# Reading the edits to a nanobody against a nuclear transport factor 2 family protein

The target, a nuclear transport factor 2 family protein from Flavobacteriaceae: MKYTLFLLTLLCILTGCTQQEATSKETVTAYYKAVAEGNYKEMSRLISDSITITAGDYVMPFNKESYYEQFKWDSVFKPSYKVVSIESDSEQVIATVAVSSLRFAFLKNNPLTCSHKIYFHEGKITKLEEITCKDVNWDVWQQERDSLVAWTARNHPELDNFINDLSMKGAIKYKKAVALYVGRGGE

The starting binder, a 123-residue nanobody: QVQLVESGGGLAKPGGSLRLSCVATGTISSNNTMGWYRQAPGKDRELVAEIDSDGSAKYADSVKGRFTISRDDAKNAVYLQMSDLKSEDTAVYYCNIMDVDETEDYFDVDLYWGQGTRVTVSS

Backbone model:
């Protein structure tokens, strides 16, 4: 880790990259590595005290504590991250990342490949703006989600209302519901 | 690489008793929930009982008062004492462990299932 990051920084200096541009790309690379490794301490070091995620009309503001809860919720689904590209865009970075997870596989949109514009304040990530997602089928996503919710309410009342519980416990219920649903009627 | 091994299944008469055991191989954290599910022929898998690391237990209504779940953390084991068995209890019983590994620097959650042990209650 340290030697790879050190070598990339050194190479960037030797090739004439601006300190700001190289630092921004390195920060984004380190961010997705930390996310993939479940290392929230390193993620937290790379983000501002407030971070906003936007997707169309949805604006999701976080502080570090609430971002940790979102991270724990996501981690239950064992996401894996493949950085497809990282491009500088003035002072921002555009990252295209393919995310595979148990949840996306169930929702039949796996991997989910999206591009984000990443904004910085004082060298730290402050906003992730979703630009576009490739080859996504939102109708199937909703159909699978609604089918799971309805089936779970009927067959596993101990897991009911998991879809509205955005805590780690809610994600665990969601993951259990998926496992039971995909094994229904065939075992 | 945690593996769950169930045992203690078999044939029982109505009103009889069986004790199921499940032992986890490998390392699990001190923050986990252990449980038993069952799947009868032609039906979906259903929760029977679960027990948290603090000893708090939950039971399906169909088994309350007849089944008791317990755990032995020194052995990484969970048990299901089944009493007053009924034909409706006939199923394959699966052990389940949900393991939360959280430190200052790390967070992970794993969900493990056993291969199952068959219980048959002949009427």
């Amino acid at each position: 880790m340290k030697y790879t990051l050190f070598l990339l920084t050194l190479l960037c200096i030797l090739t004439g990259c601006t300190q700001q541009e190289a630092t921004s790309k390195e920060t984004v690379t380190a961010y997705y590595k930390a996310v993939a490794e479940g290392n929230y301490k390193e993620m937290s070091r790379l983000i501002s005290d407030s971070i906003t995620i936007t997707a169309g009309d949805y604006v999701m503001p976080f502080n570090k504590e609430s971002y940790y809860e979102q991270f724990k919720w996501d981690s239950v689904f064992k996401p894996s991250y493949k950085v497809v590209s990282i491009e500088s865009d003035s002072e921002q970075v555009i990252a295209t990342v393919a995310v595979s997870s148990l949840r996306f596989a169930f929702l039949k949109n796996n991997p989910l490949t999206c591009s984000h514009k990443i904004y910085f304040h004082e060298g730290k990530i402050t906003k992730l703006e979703e630009i576009t997602c490739k080859d996504v089928n939102w109708d199937v996503w909703q159909q699978e989600r609604d089918s799971l919710v309805a089936w779970t309410a009927r067959n596993h009342p101990e897991l009911d209302n998991f879809i509205n519980d955005l805590s780690m416990k809610g994600a665990i219920k969601y993951k259990k519901a998926v496992a039971l649903y995909v094994g229904r009627g065939g075992e | 690489q945690v593996q769950l091994v169930e045992s203690g299944g078999g044939l029982a008469k109505p009103g009889g008793s069986l004790r199921l055991s499940c032992v986890a191989t490998g390392t699990i954290s001190s923050n986990n929930t252990m449980g038993w599910y069952r799947q009868a022929p032609g039906k979906d898998r259903e929760l029977v009982a679960e027990i948290d690391s603090d000893g708090s237990a939950k039971y399906a209504d169909s088994v309350k008062g007849r089944f008791t779940i317990s755990r032995d953390d020194a052995k990484n084991a969970v048990y299901l004492q089944m009493s007053d068995l009924k034909s409706e209890d006939t199923a394959v019983y699966y052990c389940n462990i949900m393991d939360v590994d959280e430190t200052e620097d790390y967070f992970d959650v794993d969900l493990y299932w056993g291969q199952g042990t068959r219980v048959t209650v002949s009427s």

The site is mostly helical. It offers lysines on the target at positions 41, 72, 78, 175 and 176, alongside the nonpolar side chains of Val76, Met168, Ile172 and Leu180. The nanobody meets this surface mainly with its CDR3 loop, helped by framework residues and by Glu50 in CDR2. Numbering runs sequentially along each chain, not by an antibody scheme.

All structures here are models, and every verdict on binding is a prediction from the modeled interface, not a measurement. Each mutant is built from the best design so far, the incumbent, and compared with it.

## 1. E102P and Y106N

With the CDR3 edits E102P and Y106N, the mutant ranks far lower than the starting design. The binder's Glu102 donates no charge to a salt bridge but hydrogen-bonds to the target's Tyr68, while its Tyr106 only brushes Glu37 and Gly38. The mutant cannot be placed reliably on the target. Proline may restrict the loop's shape, but the edits cannot be judged separately.

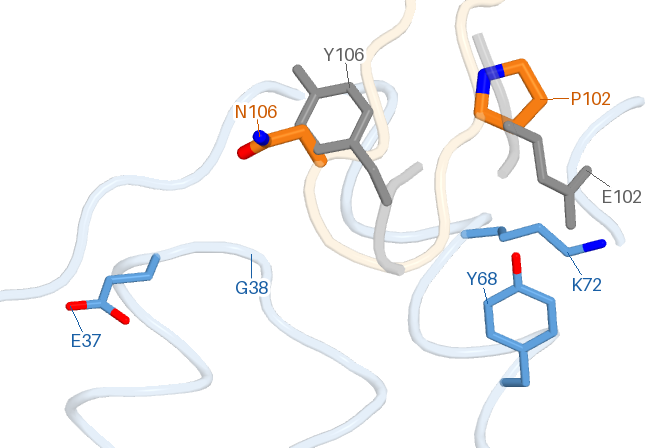
E102P and Y106N near the target's Glu37, Gly38, Tyr68 and Lys72, with old side chains gray, new ones orange and target residues blue. Throughout, dashed lines are the polar contacts of just the one model drawn; only those that persist from model to model count as bonds in the text.

## 2. M98D and D105E

Predicted affinity increases greatly with M98D and D105E, both in CDR3, and this mutant becomes the incumbent. At binder position 98, methionine's packing against the target's Ile172 gives way to an aspartate salt bridge with Lys176. That lysine loses its bridge to the binder's Glu50 but gains hydrogen bonds from Tyr37 and Asn96.

Meanwhile, Glu105 gives up the bridge that Asp105 made to the target's Lys41 and only grazes it. The polar network around Lys176 is the likelier source of the gain, though the edits arrive together.

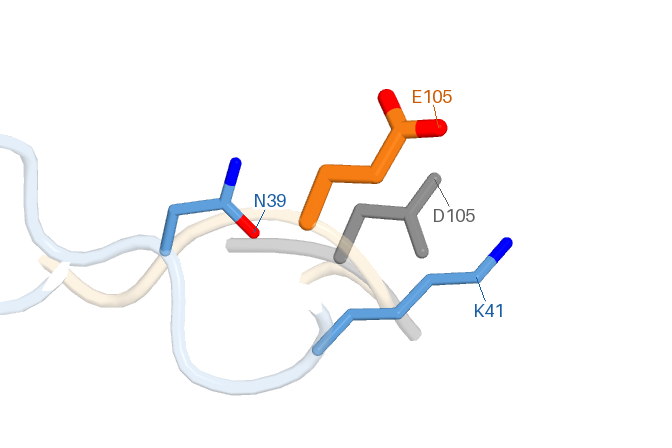
D105E beside the target's Asn39 and Lys41.

## 3. D108M and L111W

The CDR3 pair D108M and L111W ranks much lower. Neutral methionine cannot keep Asp108's salt bridge to the target's Lys78. Leu111 rests against the target's Lys175, and the larger tryptophan also reaches Lys176 and Ala179.

The binder's Tyr37 and Asn96 lose their bonds to Lys176, Glu50 pairs with it again, and Glu104 loses its bridge to the target's Lys41. The added packing apparently cannot repay these polar losses.

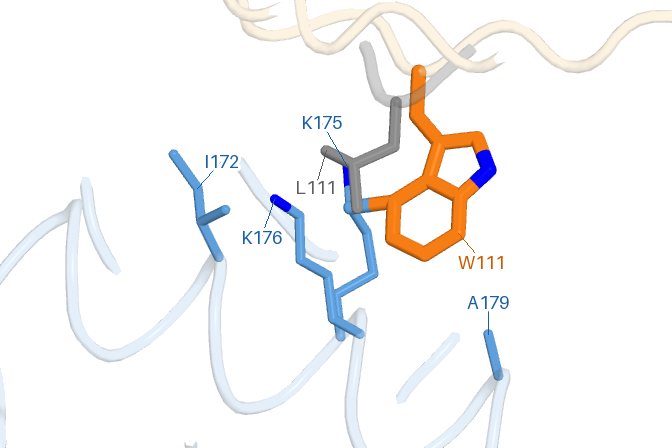
L111W among the target's Ile172, Lys175, Lys176 and Ala179.

## 4. F107Y

F107Y adds a hydroxyl to a CDR3 ring, and predicted affinity decreases. The binder's Phe107 lies against the target's Phe71, Lys72, Ser75 and Met168, with a backbone hydrogen bond to Gly38. Tyrosine keeps most of that packing but loses Phe71 and the backbone bond. The hydroxyl finds no partner, so it may simply displace a well-seated ring.

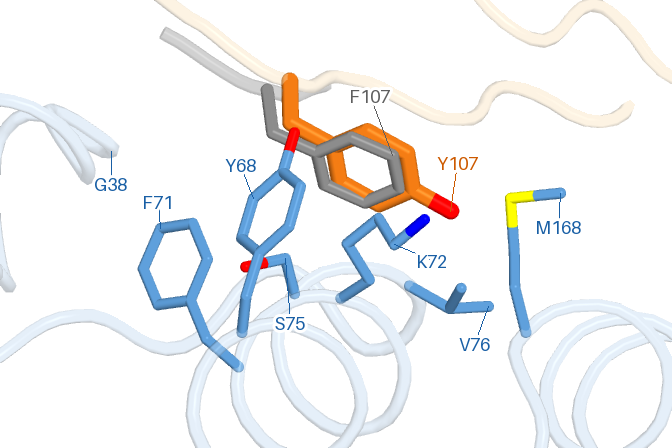
F107Y with the target's Gly38, Phe71, Lys72, Ser75 and Met168.

## 5. N96V and F107L

Combining N96V and F107L in CDR3 yields a lower-ranking mutant. Valine cannot make Asn96's hydrogen bond to the target's Lys176, and the binder's Tyr37 switches from that lysine to Glu158. Leu107, like tyrosine before it, loses the target's Phe71 and Gly38. Either the thinner polar network or the missing ring could be responsible.

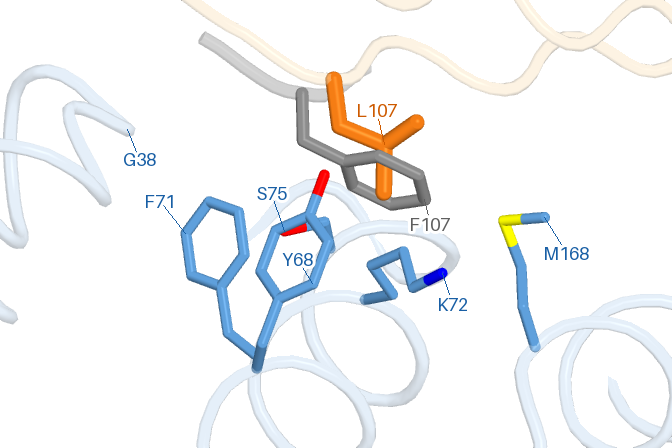
F107L near the target's Phe71, Lys72, Ser75 and Met168.

## 6. D98L

D98L alone brings a steep decrease in predicted affinity. Leucine packs on the target's Ile172, as the original methionine did, and the salt bridge to Lys176 disappears. The binder's Tyr37 and Asn96 release that lysine too, leaving it to Glu50.

Because Glu105 is still present, this mutant points to Asp98 as the main contributor to the earlier gain. Its short, charged side chain seems to organize the neighboring hydrogen bonds.

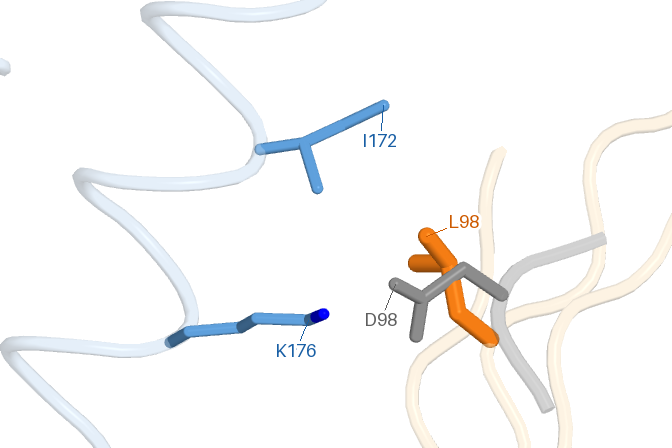
D98L next to the target's Ile172 and Lys176.

## 7. E105Y and D108Q

The mutant carrying E105Y and D108Q ranks lower. Binder position 105 stays at the margin of the interface, barely meeting the target's Gly38 and Lys41. Gln108 is polar but uncharged, and Asp108's salt bridge to the target's Lys78 fades to a glancing contact. That lost charge pair is a plausible cause, although neither edit is tested alone.

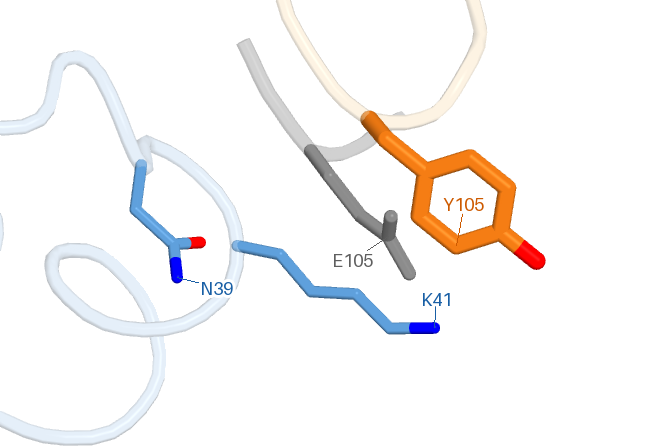
E105Y beside the target's Asn39 and Lys41.

## 8. E102K and D108W

Predicted affinity decreases sharply with E102K and D108W. In the incumbent, Glu102 bonds to and packs on the target's Tyr68, and Asp108 pairs with Lys78. No dependable pose emerges for the mutant. Removing both acids and adding a positive charge probably suits this lysine-rich surface poorly.

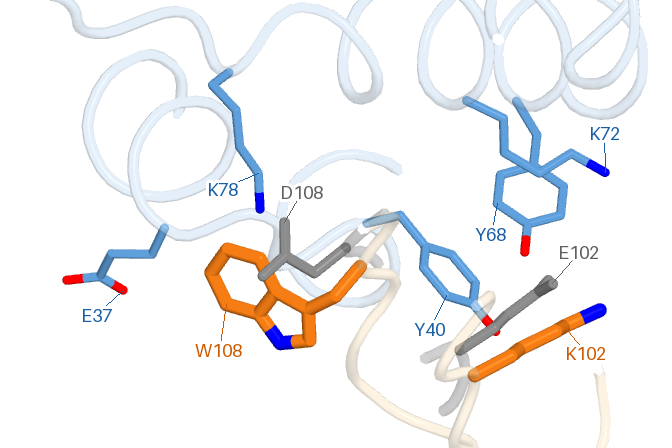
D108W and E102K with the target's Tyr68, Lys72 and Lys78.

## 9. E105T and F107Q

E105T together with F107Q ranks below the incumbent. Thr105 remains peripheral. Gln107 hydrogen-bonds to the target's Ser75 and keeps the packing on Lys72 and Met168, but loses Phe71 and Gly38. The binder's Glu102 also loses its bond to Tyr68, and Val109 shifts its backbone bond from Lys78 to Lys175. A new polar contact seems a poor trade for the phenyl ring, though Thr105 may share the blame.

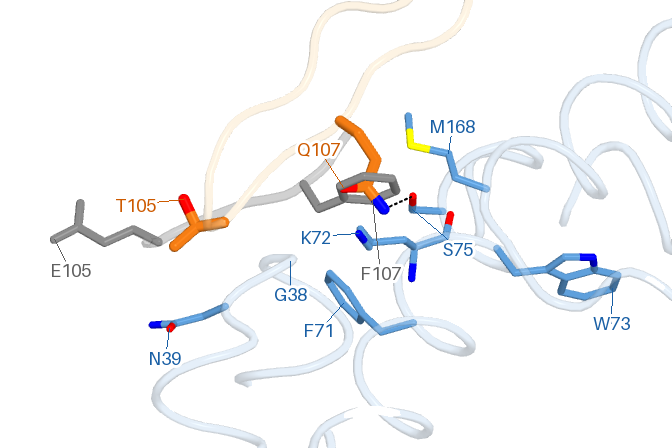
F107Q and E105T near the target's Gly38, Asn39, Phe71, Lys72, Ser75 and Met168.

## 10. E102Y

With E102Y, predicted affinity increases, and the mutant takes over as incumbent. Glutamate's bond to the target's Tyr68 is replaced by tyrosine packing on Lys72 and Met168. An aromatic face suits both methionine and the hydrocarbon stem of lysine.

The loop also resettles. The binder's Glu104 gives up its bridge to Lys41, packs on Tyr68 and makes a backbone hydrogen bond with Tyr40, while Glu105 moves against Lys41. Phe107 loses the target's Phe71 here too, so that contact appears dispensable.

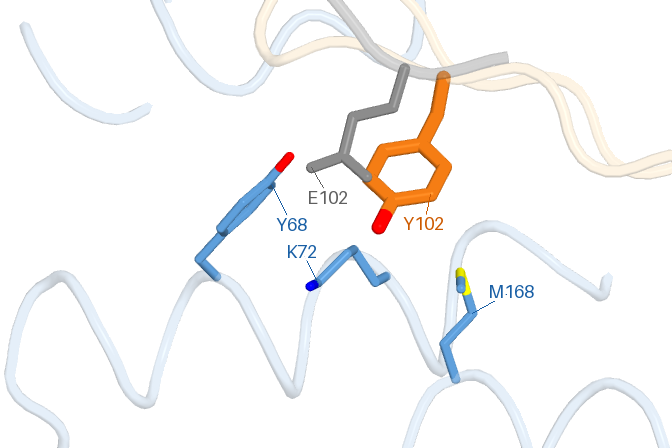
E102Y with the target's Tyr68, Lys72 and Met168.

## 11. T103Y and E104Y

Introducing T103Y and E104Y in CDR3 makes the mutant rank far lower. In the incumbent, Thr103 hardly meets the target's Tyr68, while Glu104 packs on it and bonds through its backbone to Tyr40 and Lys41. Neither tyrosine holds a steady contact.

The binder's Tyr102 also leaves Lys72, Glu105 loses a salt bridge to Lys41, and Tyr106 loses a backbone bond to Gly38. This stretch of the loop appears to lift away.

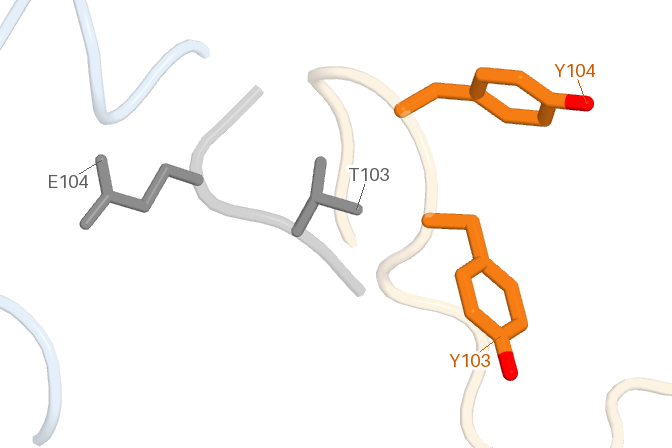
E104Y and T103Y, with the old binder laid onto the new pose and no target residue close enough to draw.

## 12. V100E and V109N

A large decrease in predicted affinity follows the CDR3 edits V100E and V109N. The binder's Val100 packs on the target's Met168, and Val109 sits against Val76 and Ile172 while its backbone bonds to Lys78 and Lys175. The mutant's placement is too uncertain to read contacts from. Both edits put polar groups against nonpolar surface, which likely costs them water without offering a partner.

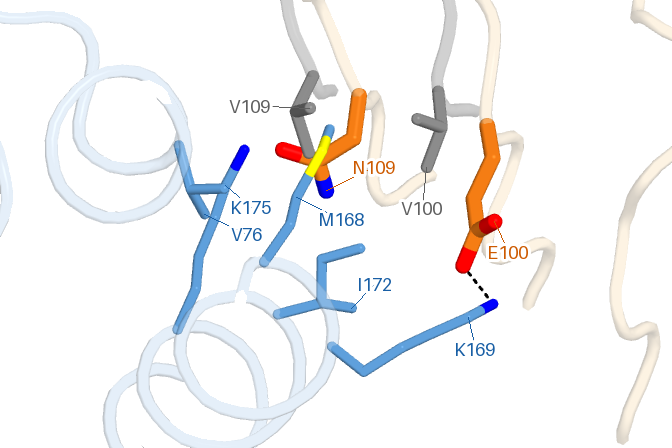
V109N and V100E near the target's Val76, Met168, Ile172 and Lys175.

## 13. V109L

V109L adds just one carbon, yet ranks much lower. Leucine keeps the packing on the target's Ile172 and the backbone bond to Lys78, but loses Val76 and merely packs on Lys175 instead of bonding to it. Farther off, the binder's framework Asp44 stops packing on Trp151. Hydrophobicity alone is evidently not enough, and valine's compact, branched shape may be what fits.

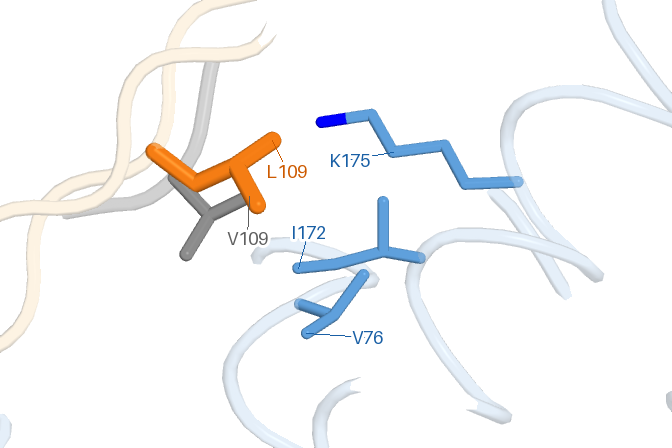
V109L among the target's Val76, Ile172 and Lys175.

## 14. L111R

L111R, near the end of CDR3, ranks far below the incumbent. The binder's Leu111 lies along the target's Lys175 and Lys176, whereas the arginine mutant has no trustworthy pose. Repulsion is a reasonable guess, since the edit brings a positive charge up to those lysines.

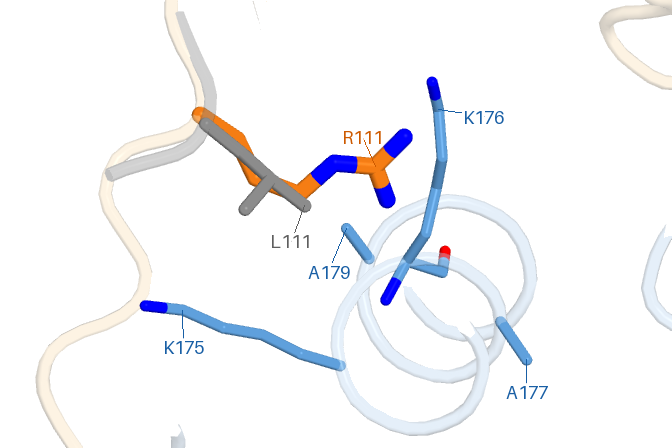
L111R, laid onto the earlier design's pose, near the target's Lys175, Lys176 and Ala179.

## 15. F107W

Predicted affinity decreases markedly with F107W. Compared with Phe107, tryptophan loses the target's Val76 but reaches Tyr68 and Phe71 and hydrogen-bonds to Ser75. Its neighbors pay for this: the binder's Val100 leaves Met168, Tyr102 leaves Lys72, and Glu104 loses its backbone bond to Tyr40. The larger ring probably crowds the rest of the loop.

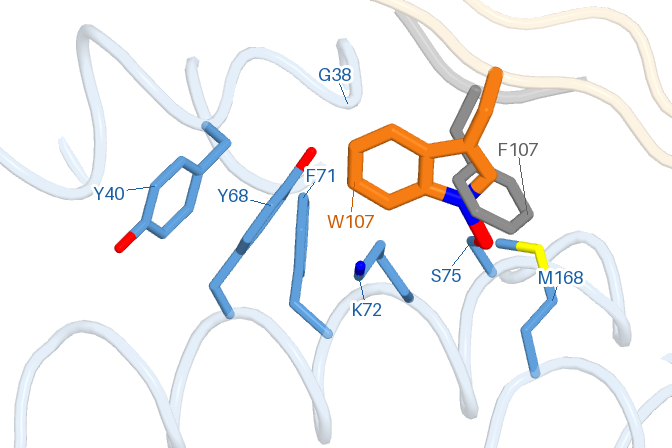
F107W with the target's Tyr68, Phe71, Lys72, Ser75 and Met168.

## 16. D108E

D108E leaves predicted affinity essentially unchanged, so the incumbent stays. Glutamate makes the same salt bridge to the target's Lys78 that aspartate does. The flexible lysine can presumably accommodate either length of acid.

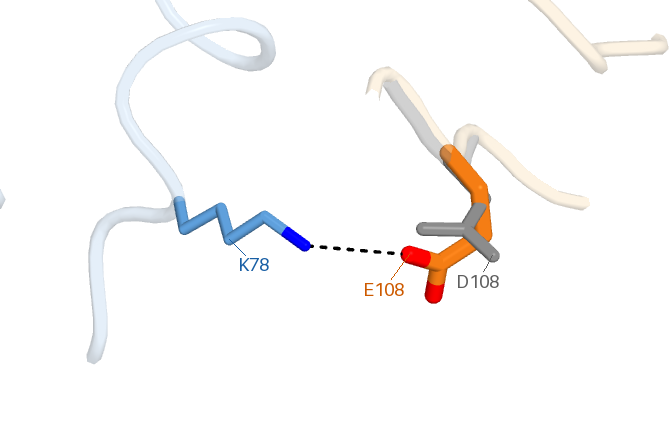
D108E beside the target's Lys78.

## 17. T103W

The single edit T103W ranks far lower. Threonine only skims the target's Tyr68, and tryptophan finds no lasting contact. The binder's Tyr106 gains packing on Gly38, but Tyr102 leaves Lys72, and Glu104 loses its backbone bonds to Tyr40 and Lys41. As in mutant 11, a bulky residue at 103 accompanies a loosened loop, suggesting that this position matters for loop shape.

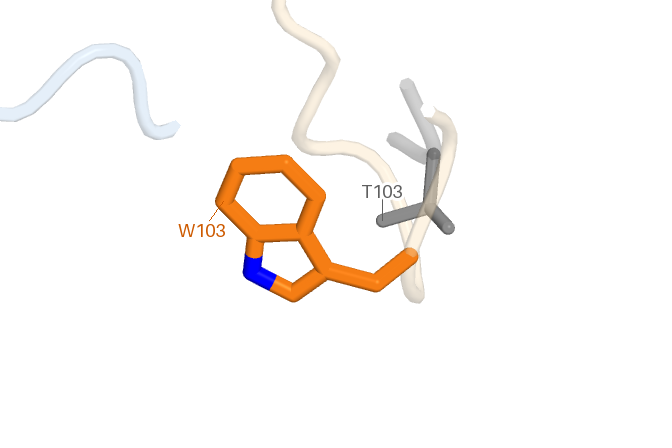
T103W, with no target residue close enough to draw.

## What this target wants from a binder

The best design is mutant 10, which carries M98D, E102Y and D105E: QVQLVESGGGLAKPGGSLRLSCVATGTISSNNTMGWYRQAPGKDRELVAEIDSDGSAKYADSVKGRFTISRDDAKNAVYLQMSDLKSEDTAVYYCNIDDVDYTEEYFDVDLYWGQGTRVTVSS

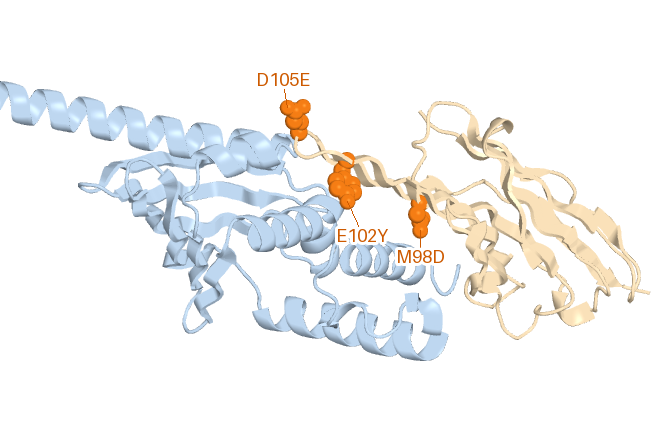
The whole final complex, with the target pale blue, the binder pale orange and side chains that differ from the start as orange spheres.

Its predicted affinity is far higher than the starting design's, and its interface is modeled with confidence.

The predictions favor acids placed precisely against the target's lysines. The binder's Asp98 pairs with Lys176, supported by Tyr37 and Asn96. Either aspartate or glutamate serves at 108, which joins Asp110 on Lys78.

Between these charges, the models prefer closely fitted packing: tyrosine at binder position 102 on Lys72 and Met168, phenylalanine at 107, valine at 109 and leucine at 111. Val100 also covers Met168, though it is never changed alone. Keeping threonine at 103 appears to help the following residues bond through their backbones to the target's Gly38, Tyr40 and Lys41. The framework contacts with the target's Trp151, Glu158 and Leu180 remain untested by direct edits.

The predictions argue against positive charge beside the target's lysines, a hydrophobic residue at 98, and extra bulk at 103, 107 or 109. A side chain that gains contacts of its own can still lower predicted affinity when its neighbors lose theirs.